Shaping a minibinder for MacB

A phenylalanine on a beta strand stands out at a site otherwise built mostly from helices and loops. It belongs to the target, the macrolide export ATP-binding/permease protein MacB from Rothia.

The target sequence, which may cover just one domain: MAFSHTAEEIITGAGIYKSFPSAGSREQLSVLKGIDLQIQRGSFTGIVGPSGSGKSTLLNCLAGLEPLTSGTVTIAGTDISSLRGNKLVAFRRDHLGFVFQSYNLIPALTAYENVLLPAQLAGLRHAHRRAREALHAVRMLDFSRSLPNRLSGGQAQRVAIARALASGAELIFADEPTGALDTKTGNLVLDILRRLVDEEHRTIVMVTHDLDAASRTDTVFVMRDGTLHETLESPHTPEILAALDRAATYETDAS

The starting minibinder, 63 residues long: DVIAAAIDRVYRTDDNGELVDMLEEGEDALRASGSDNREVLRTFARIRRYLERRLAAEEAAAR

Modelled complex:
Amino acid sequence: MAFSHTAEEIITGAGIYKSFPSAGSREQLSVLKGIDLQIQRGSFTGIVGPSGSGKSTLLNCLAGLEPLTSGTVTIAGTDISSLRGNKLVAFRRDHLGFVFQSYNLIPALTAYENVLLPAQLAGLRHAHRRAREALHAVRMLDFSRSLPNRLSGGQAQRVAIARALASGAELIFADEPTGALDTKTGNLVLDILRRLVDEEHRTIVMVTHDLDAASRTDTVFVMRDGTLHETLESPHTPEILAALDRAATYETDAS
Amino acid sequence: DVIAAAIDRVYRTDDNGELVDMLEEGEDALRASGSDNREVLRTFARIRRYLERRLAAEEAAAR
């Protein structure tokens, strides 16, 4: 029996390097220092690491929101690091979903309109049905007419998740999706994300500093100073904490 | 594509003045194309008016 596991990779990153110029200086600030990784289709991946380790920069580079300084990122067979301008925008519109800590719902639009708009822009058939089904999937259909300022943080985040679903995205990037939520509300959001992977066969990549959130994922990448220090499979919270401790003490041994 | 770029920027930026300008460009492009996207145009106009009100309020509060 010949099964190709490489056909199941939705993201491949090779030699991911990212630097930013310093204002008024010839110096470069190196944030990502050559990261290699693979993310499997239908998986839930967590990215953790100390403050300043490059977690959010890595997520943005993988998502095509931040250009690489060098290296490549391939999503579903497309080298997105070679795409520019309207082609990159169209790729994100057609293939990717985004969930942000601040929800980034358009305040002038109702929950329904926020979910509907990406599906309309992607030109999907039955966009109105897709929006209703997405809101139902996150248990927010009854709040379809509500504006974002009338929603709790957890409700707003569930609408943001529905927005990603309605566009048909098979790959969702989540940047601190529970970071502004209390524990109980955050767990409801994480349960929805887990179910989307398990039951809807979506792929999710999440950056978080919350170790209990990271323990909900299939794979955890532990970052340290712009590098991928360790990879954990289906870890529990104590394992993630131990890996973060190992990453933090590395420089102490080297100095 | 102009329209998609404008919405992509709304998801990623807090610069209300820049967003208003991009939404106006998207509306103009859609009208010039003869597209039958009246629902999208109404949605864009609502977003733009909201952002214009936000920008005016922010400028007043800064005084």

All structures and binding effects here were computed, not measured. A script chose the replacements, and each mutant was compared with the reference, the best design up to that point. The starting design had no reliable placement on MacB, so its contacts were unknown.

The first mutant changed T to E at position 43 and Y to F at position 50, both in the binder's third helix. Predicted affinity fell. Its placement was also uncertain, leaving no contacts to explain why.

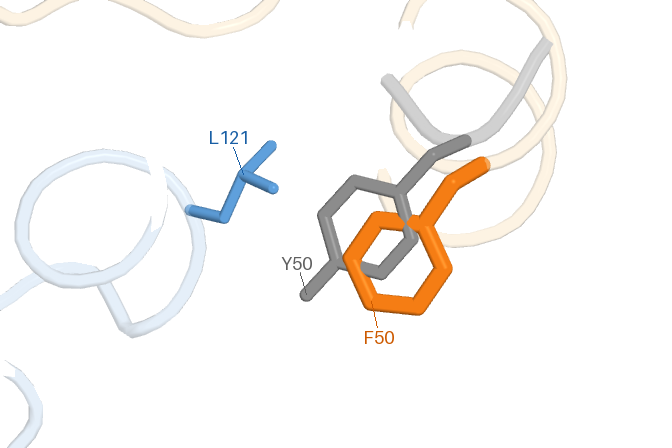
Y to F at position 50 near target L121, with the old binder overlaid on the new pose, the old side chain gray, the new orange and the target blue. Each close-up shows one of several predicted models, with close polar atoms joined by dashes; only those that persist from model to model count as bonds in the text.

Next came Y to F at position 11, in the first helix, and E to R at position 39, in the third. The modelled interaction got weaker, again without a trustworthy pose to interpret.

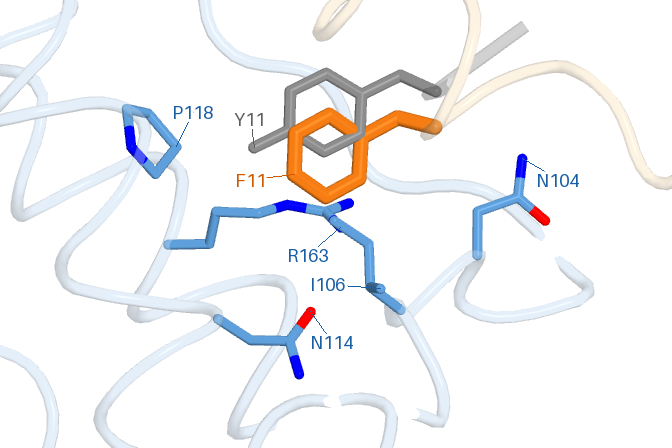
Y to F at position 11 near target N104, I106 and R163.

A single replacement followed in the third helix, F to L at position 44. Predicted affinity rose, and this became the reference. The binder now had a defined pose, though its L44 made no consistent contact with MacB. The smaller side chain may have helped the binder's own helices fit together.

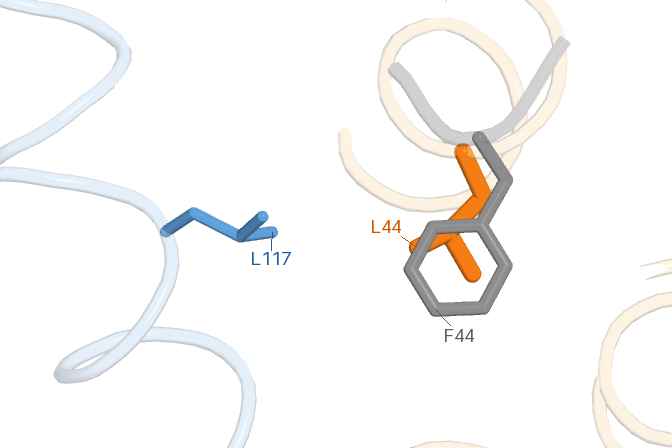
F to L at position 44 near target L117.

Another mutant combined Y to W at position 11, E to F at position 39 and R to S at position 46. Binder Y11 had rested against target I106 and R163, with a backbone hydrogen bond to N104. Binder E39 had hydrogen-bonded to target Q120 and H128, while binder R46 had formed a salt bridge with target E113 and a hydrogen bond to the A108 backbone. Predicted affinity fell sharply, and the pose became uncertain. Removing those polar side chains was a plausible cause, as was the bulkier tryptophan.

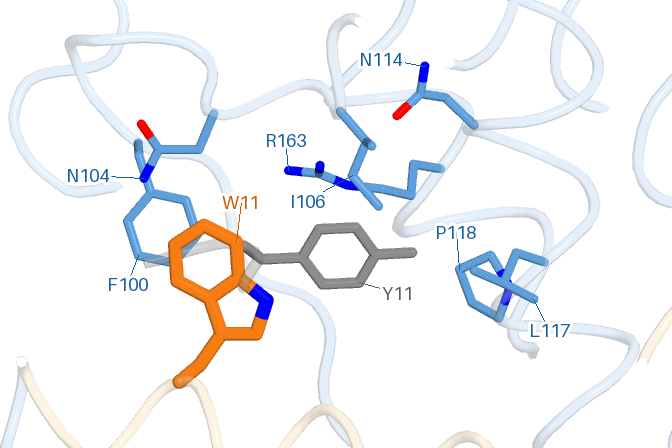
Y to W at position 11, overlaid on the earlier pose near target N104, I106 and R163.

A to K at position 4 was paired with E to K at position 39. The alanine had grazed target V89 and R93, and the glutamate had bonded to target Q120 and H128. The modelled interaction was far weaker, with no dependable pose. Added positive charge may have suited this arginine-rich site poorly.

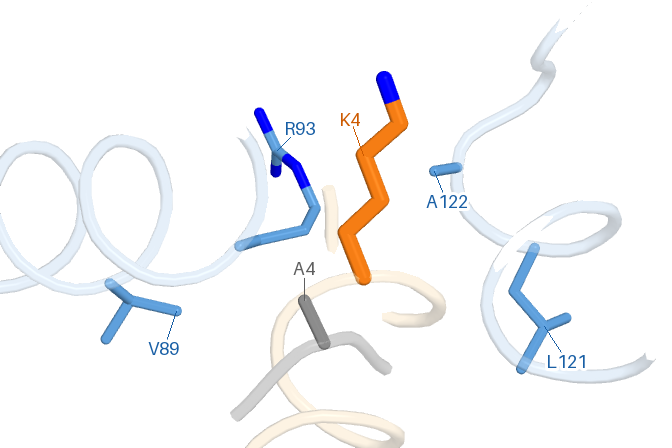
A to K at position 4 near target V89 and R93.

Then came I to V at position 3, Y to I at position 11 and T to L at position 13. Binder I3 had touched target L121, the tyrosine had met target N104, I106 and R163, and the loop threonine had lacked a regular partner. Predicted affinity rose greatly, and all three replacements were carried forward. The valine still touched target L121, the isoleucine lay against target F100 and R163 with its backbone bond intact, and the leucine reached target N104. A closer fit around that asparagine may have helped, though no replacement was tested alone.

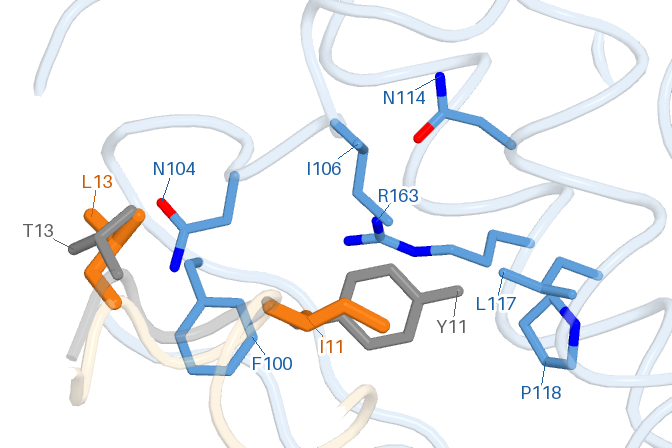
Y to I at position 11 and T to L at position 13 near target F100, N104 and R163.

A to N at position 5 came with T to S at position 43. The alanine had brushed target V89, and the threonine had nestled against target L109 and L117. Predicted affinity was lower. The asparagine made fuller contact with the valine, but the serine only skimmed the leucines, suggesting that threonine's methyl group had filled useful space.

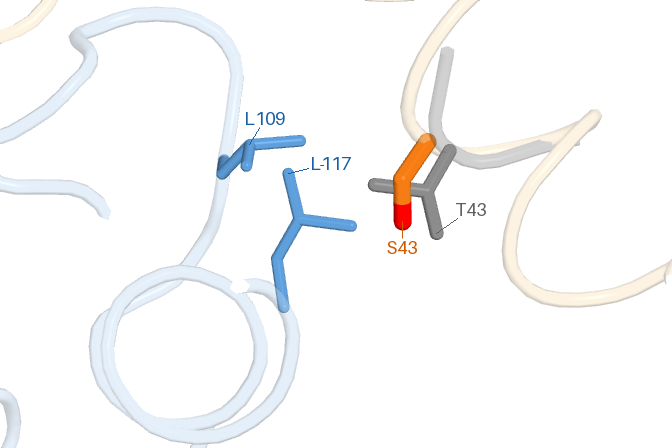
T to S at position 43 near target L109 and L117.

In the first helix, I to R at position 7 and V to H at position 10 were tried together. The isoleucine had covered target L117 and L121, and the valine target I106. The modelled interaction got much weaker. Neither new residue held a contact, and the binder shifted, losing its V3 contact with target L121, its D8 salt bridge to target R92 and its backbone bond to target N104. The hydrophobic patch probably could not accommodate the more polar pair.

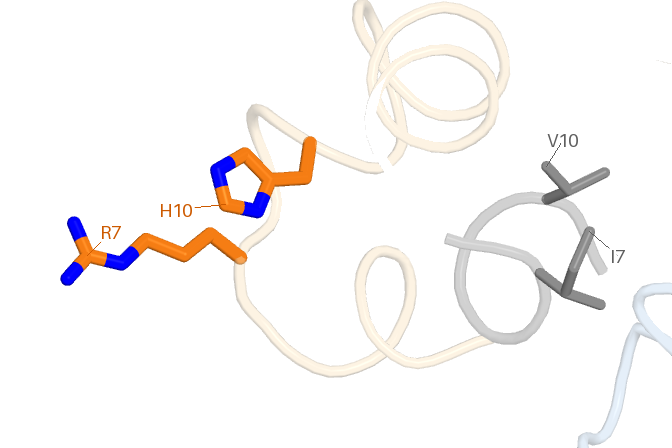
I to R at position 7 and V to H at position 10, with the old binder overlaid on the new pose.

The next mutant carried I to L at position 11 and R to F at position 12. Binder I11 had contacted target F100, N104 and R163, while binder R12 had leaned on target L65, near the like charge of R92. Predicted affinity dropped steeply. The leucine kept its contacts with target N104 and R163, and the new ring met target L65, F98 and F100. These reasonable-looking contacts did not explain the loss.

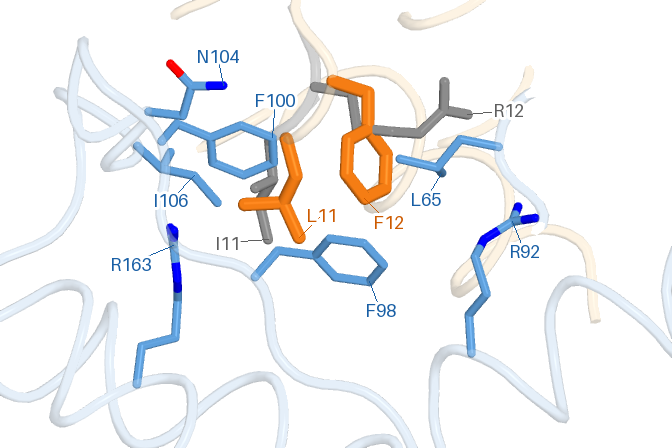
I to L at position 11 and R to F at position 12 near target L65, F98, F100 and R163.

R to F at position 12 returned alongside V to T at position 40 and Y to W at position 50. On the target, the arginine had touched L65, the valine Q120, and the tyrosine P107 and A108. The result was a far weaker modelled interaction. The phenylalanine met target L65 and F100, the threonine grazed target Q120 and L121, and the tryptophan kept the tyrosine's partners. Binder I11 lost target R163, hinting at a local disturbance.

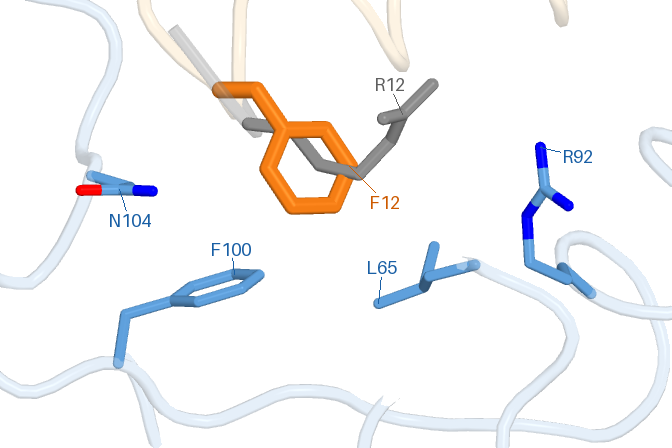
R to F at position 12 near target L65, R92 and F100.

A related mutant joined R to F at position 12 and V to T at position 40 with S to G at position 35, a loop residue with no lasting target contact. Predicted affinity was much lower. The ring lay against target L65, F98 and F100, and the threonine again made only glancing contact. Losing binder R12 was the common thread in these three large declines, but it was never isolated.

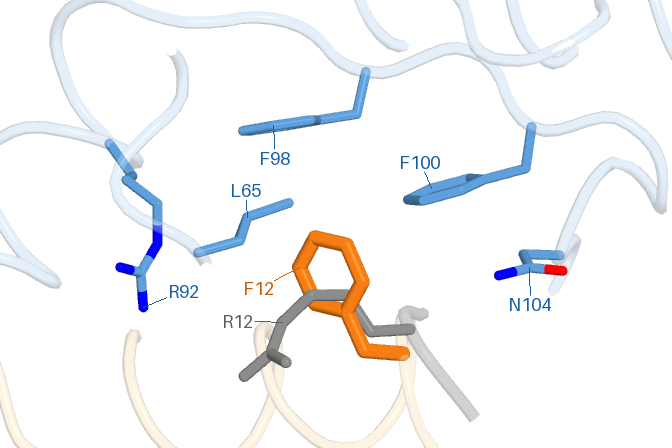
R to F at position 12 near target L65, F98 and F100.

A to G at position 5 removed a methyl group that had lightly touched target V89. Predicted affinity fell. The faint contact remained, so glycine's tendency to destabilize helices was a likelier cause.

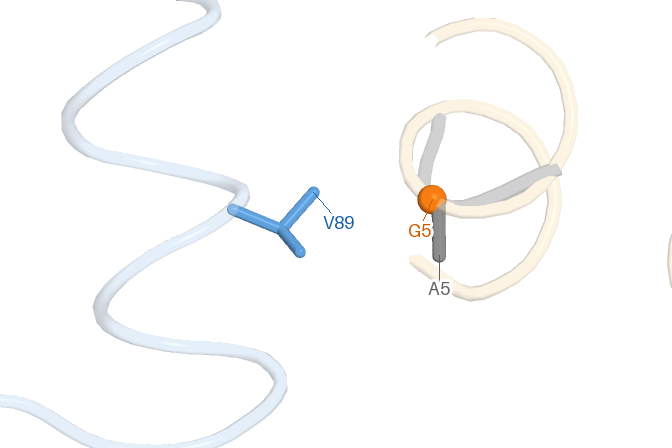
A to G at position 5 near target V89.

I to L at position 11 was then made alone, where the isoleucine had engaged target F100, N104 and R163. The modelled interaction weakened. Leucine merely brushed target N104 and I106. Since these side chains are isomers, shape apparently mattered beyond hydrophobicity.

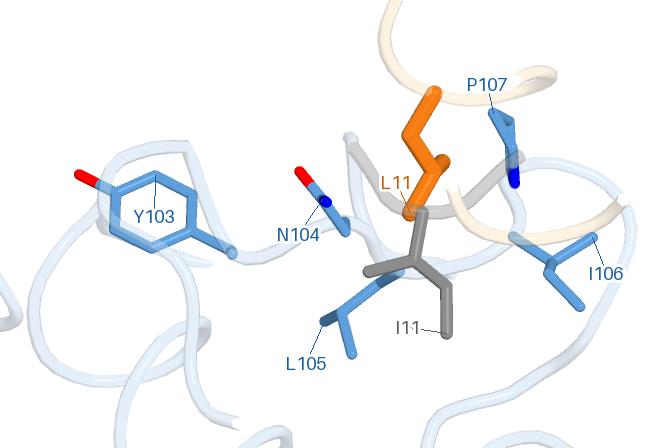
I to L at position 11 near target N104 and I106, with the old binder overlaid on the new pose.

V to I at position 40 enlarged the side chain resting on target Q120. Predicted affinity was essentially unchanged, and the reference stayed. The isoleucine reached target L117 and L121, and binder I11 gained target I106, suggesting room for extra bulk but little benefit from it.

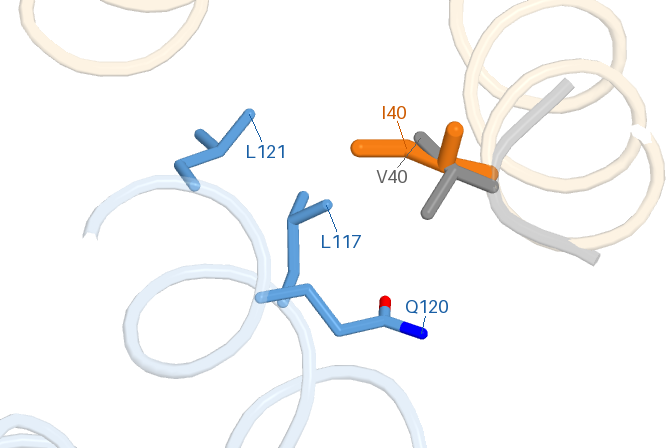
V to I at position 40 near target L117, Q120 and L121.

V to T at position 40, on its own, swapped a methyl for a hydroxyl beside target Q120. Predicted affinity went down. Threonine scarcely reached target Q120 and L121. With isoleucine tolerated, this position seemed to prefer a nonpolar side chain.

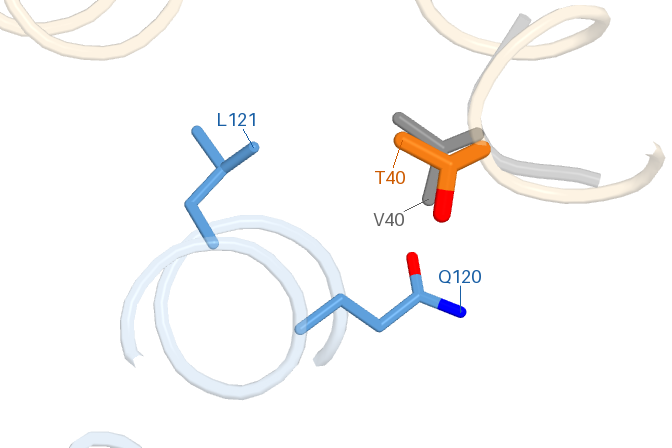
V to T at position 40 near target Q120 and L121.

Another mutant changed D to G at position 1, D to E at position 8 and L to V at position 13. On the target, the old residues had respectively grazed R93, formed a salt bridge with R92 and rested on N104. The modelled interaction got weaker. Glycine skimmed target N86, V89 and R93, and glutamate kept the salt bridge, but valine lost target N104. That shorter reach may have contributed.

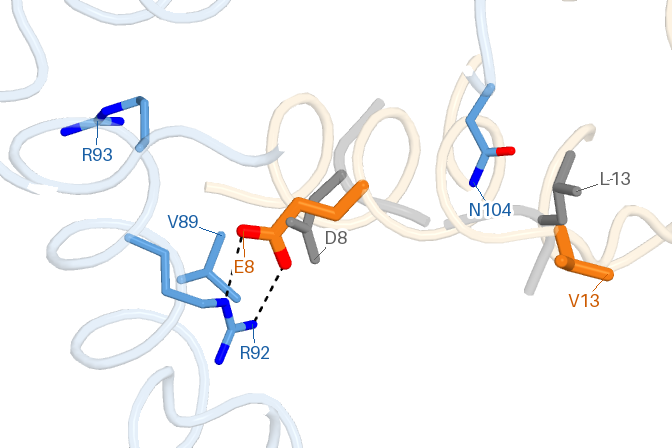
D to E at position 8 and L to V at position 13 near target R92 and N104.

V to M at position 10 was combined with Y to W at position 50. The valine had sat against target I106, and the tyrosine against target P107 and A108. Predicted affinity rose, and both replacements were kept. Methionine touched target I106 only lightly, but binder I7 now reached it, and tryptophan retained the tyrosine's partners. Either a broader ring over the proline or repacking around the isoleucine could have helped.

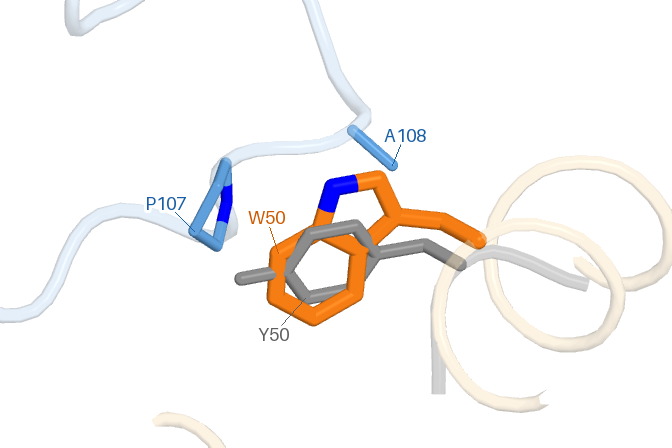
Y to W at position 50 near target P107 and A108.

That mutant was the best overall, with a confidently modelled interface and far higher predicted affinity than the start. Its new residues were V3, M10, I11, L13, L44 and W50.

The final sequence: DVVAAAIDRMIRLDDNGELVDMLEEGEDALRASGSDNREVLRTLARIRRWLERRLAAEEAAAR

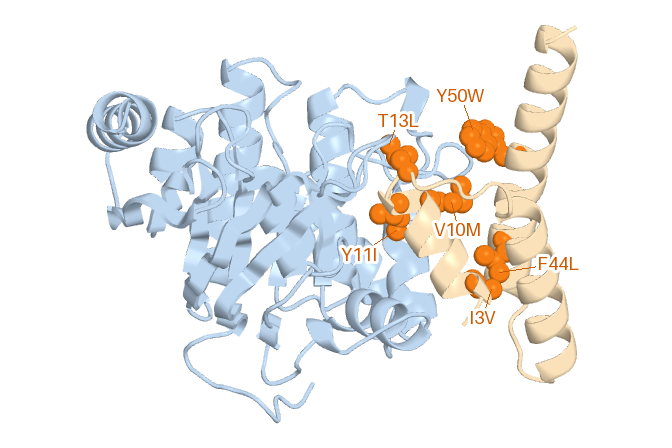
The final complex, with the target pale blue, the binder pale orange and side chains that differ from the start as orange spheres.

The predictions favored a binder that covered MacB's hydrophobic patch with its first and third helices. Binder V3 and I7 supplied aliphatic contact with target L121, and binder I7, T43 and I47 together covered target I106, L109 and L117. Isoleucine was preferred to leucine at binder position 11, and valine or isoleucine to threonine at 40. The best design also placed leucine at 13 against target N104 and a large aromatic at 50 over target P107 and A108.

Around that patch, the predictions favored complementary polar partners: binder D8 for target R92, binder E39 for target Q120 and H128, and binder R46 for target E113. They disfavored glycine at binder position 5 and, on the less certain evidence of combined replacements, arginine at 7 with histidine at 10, positive charge at 4 or 39, serine or glutamate at 43, and phenylalanine in place of R12.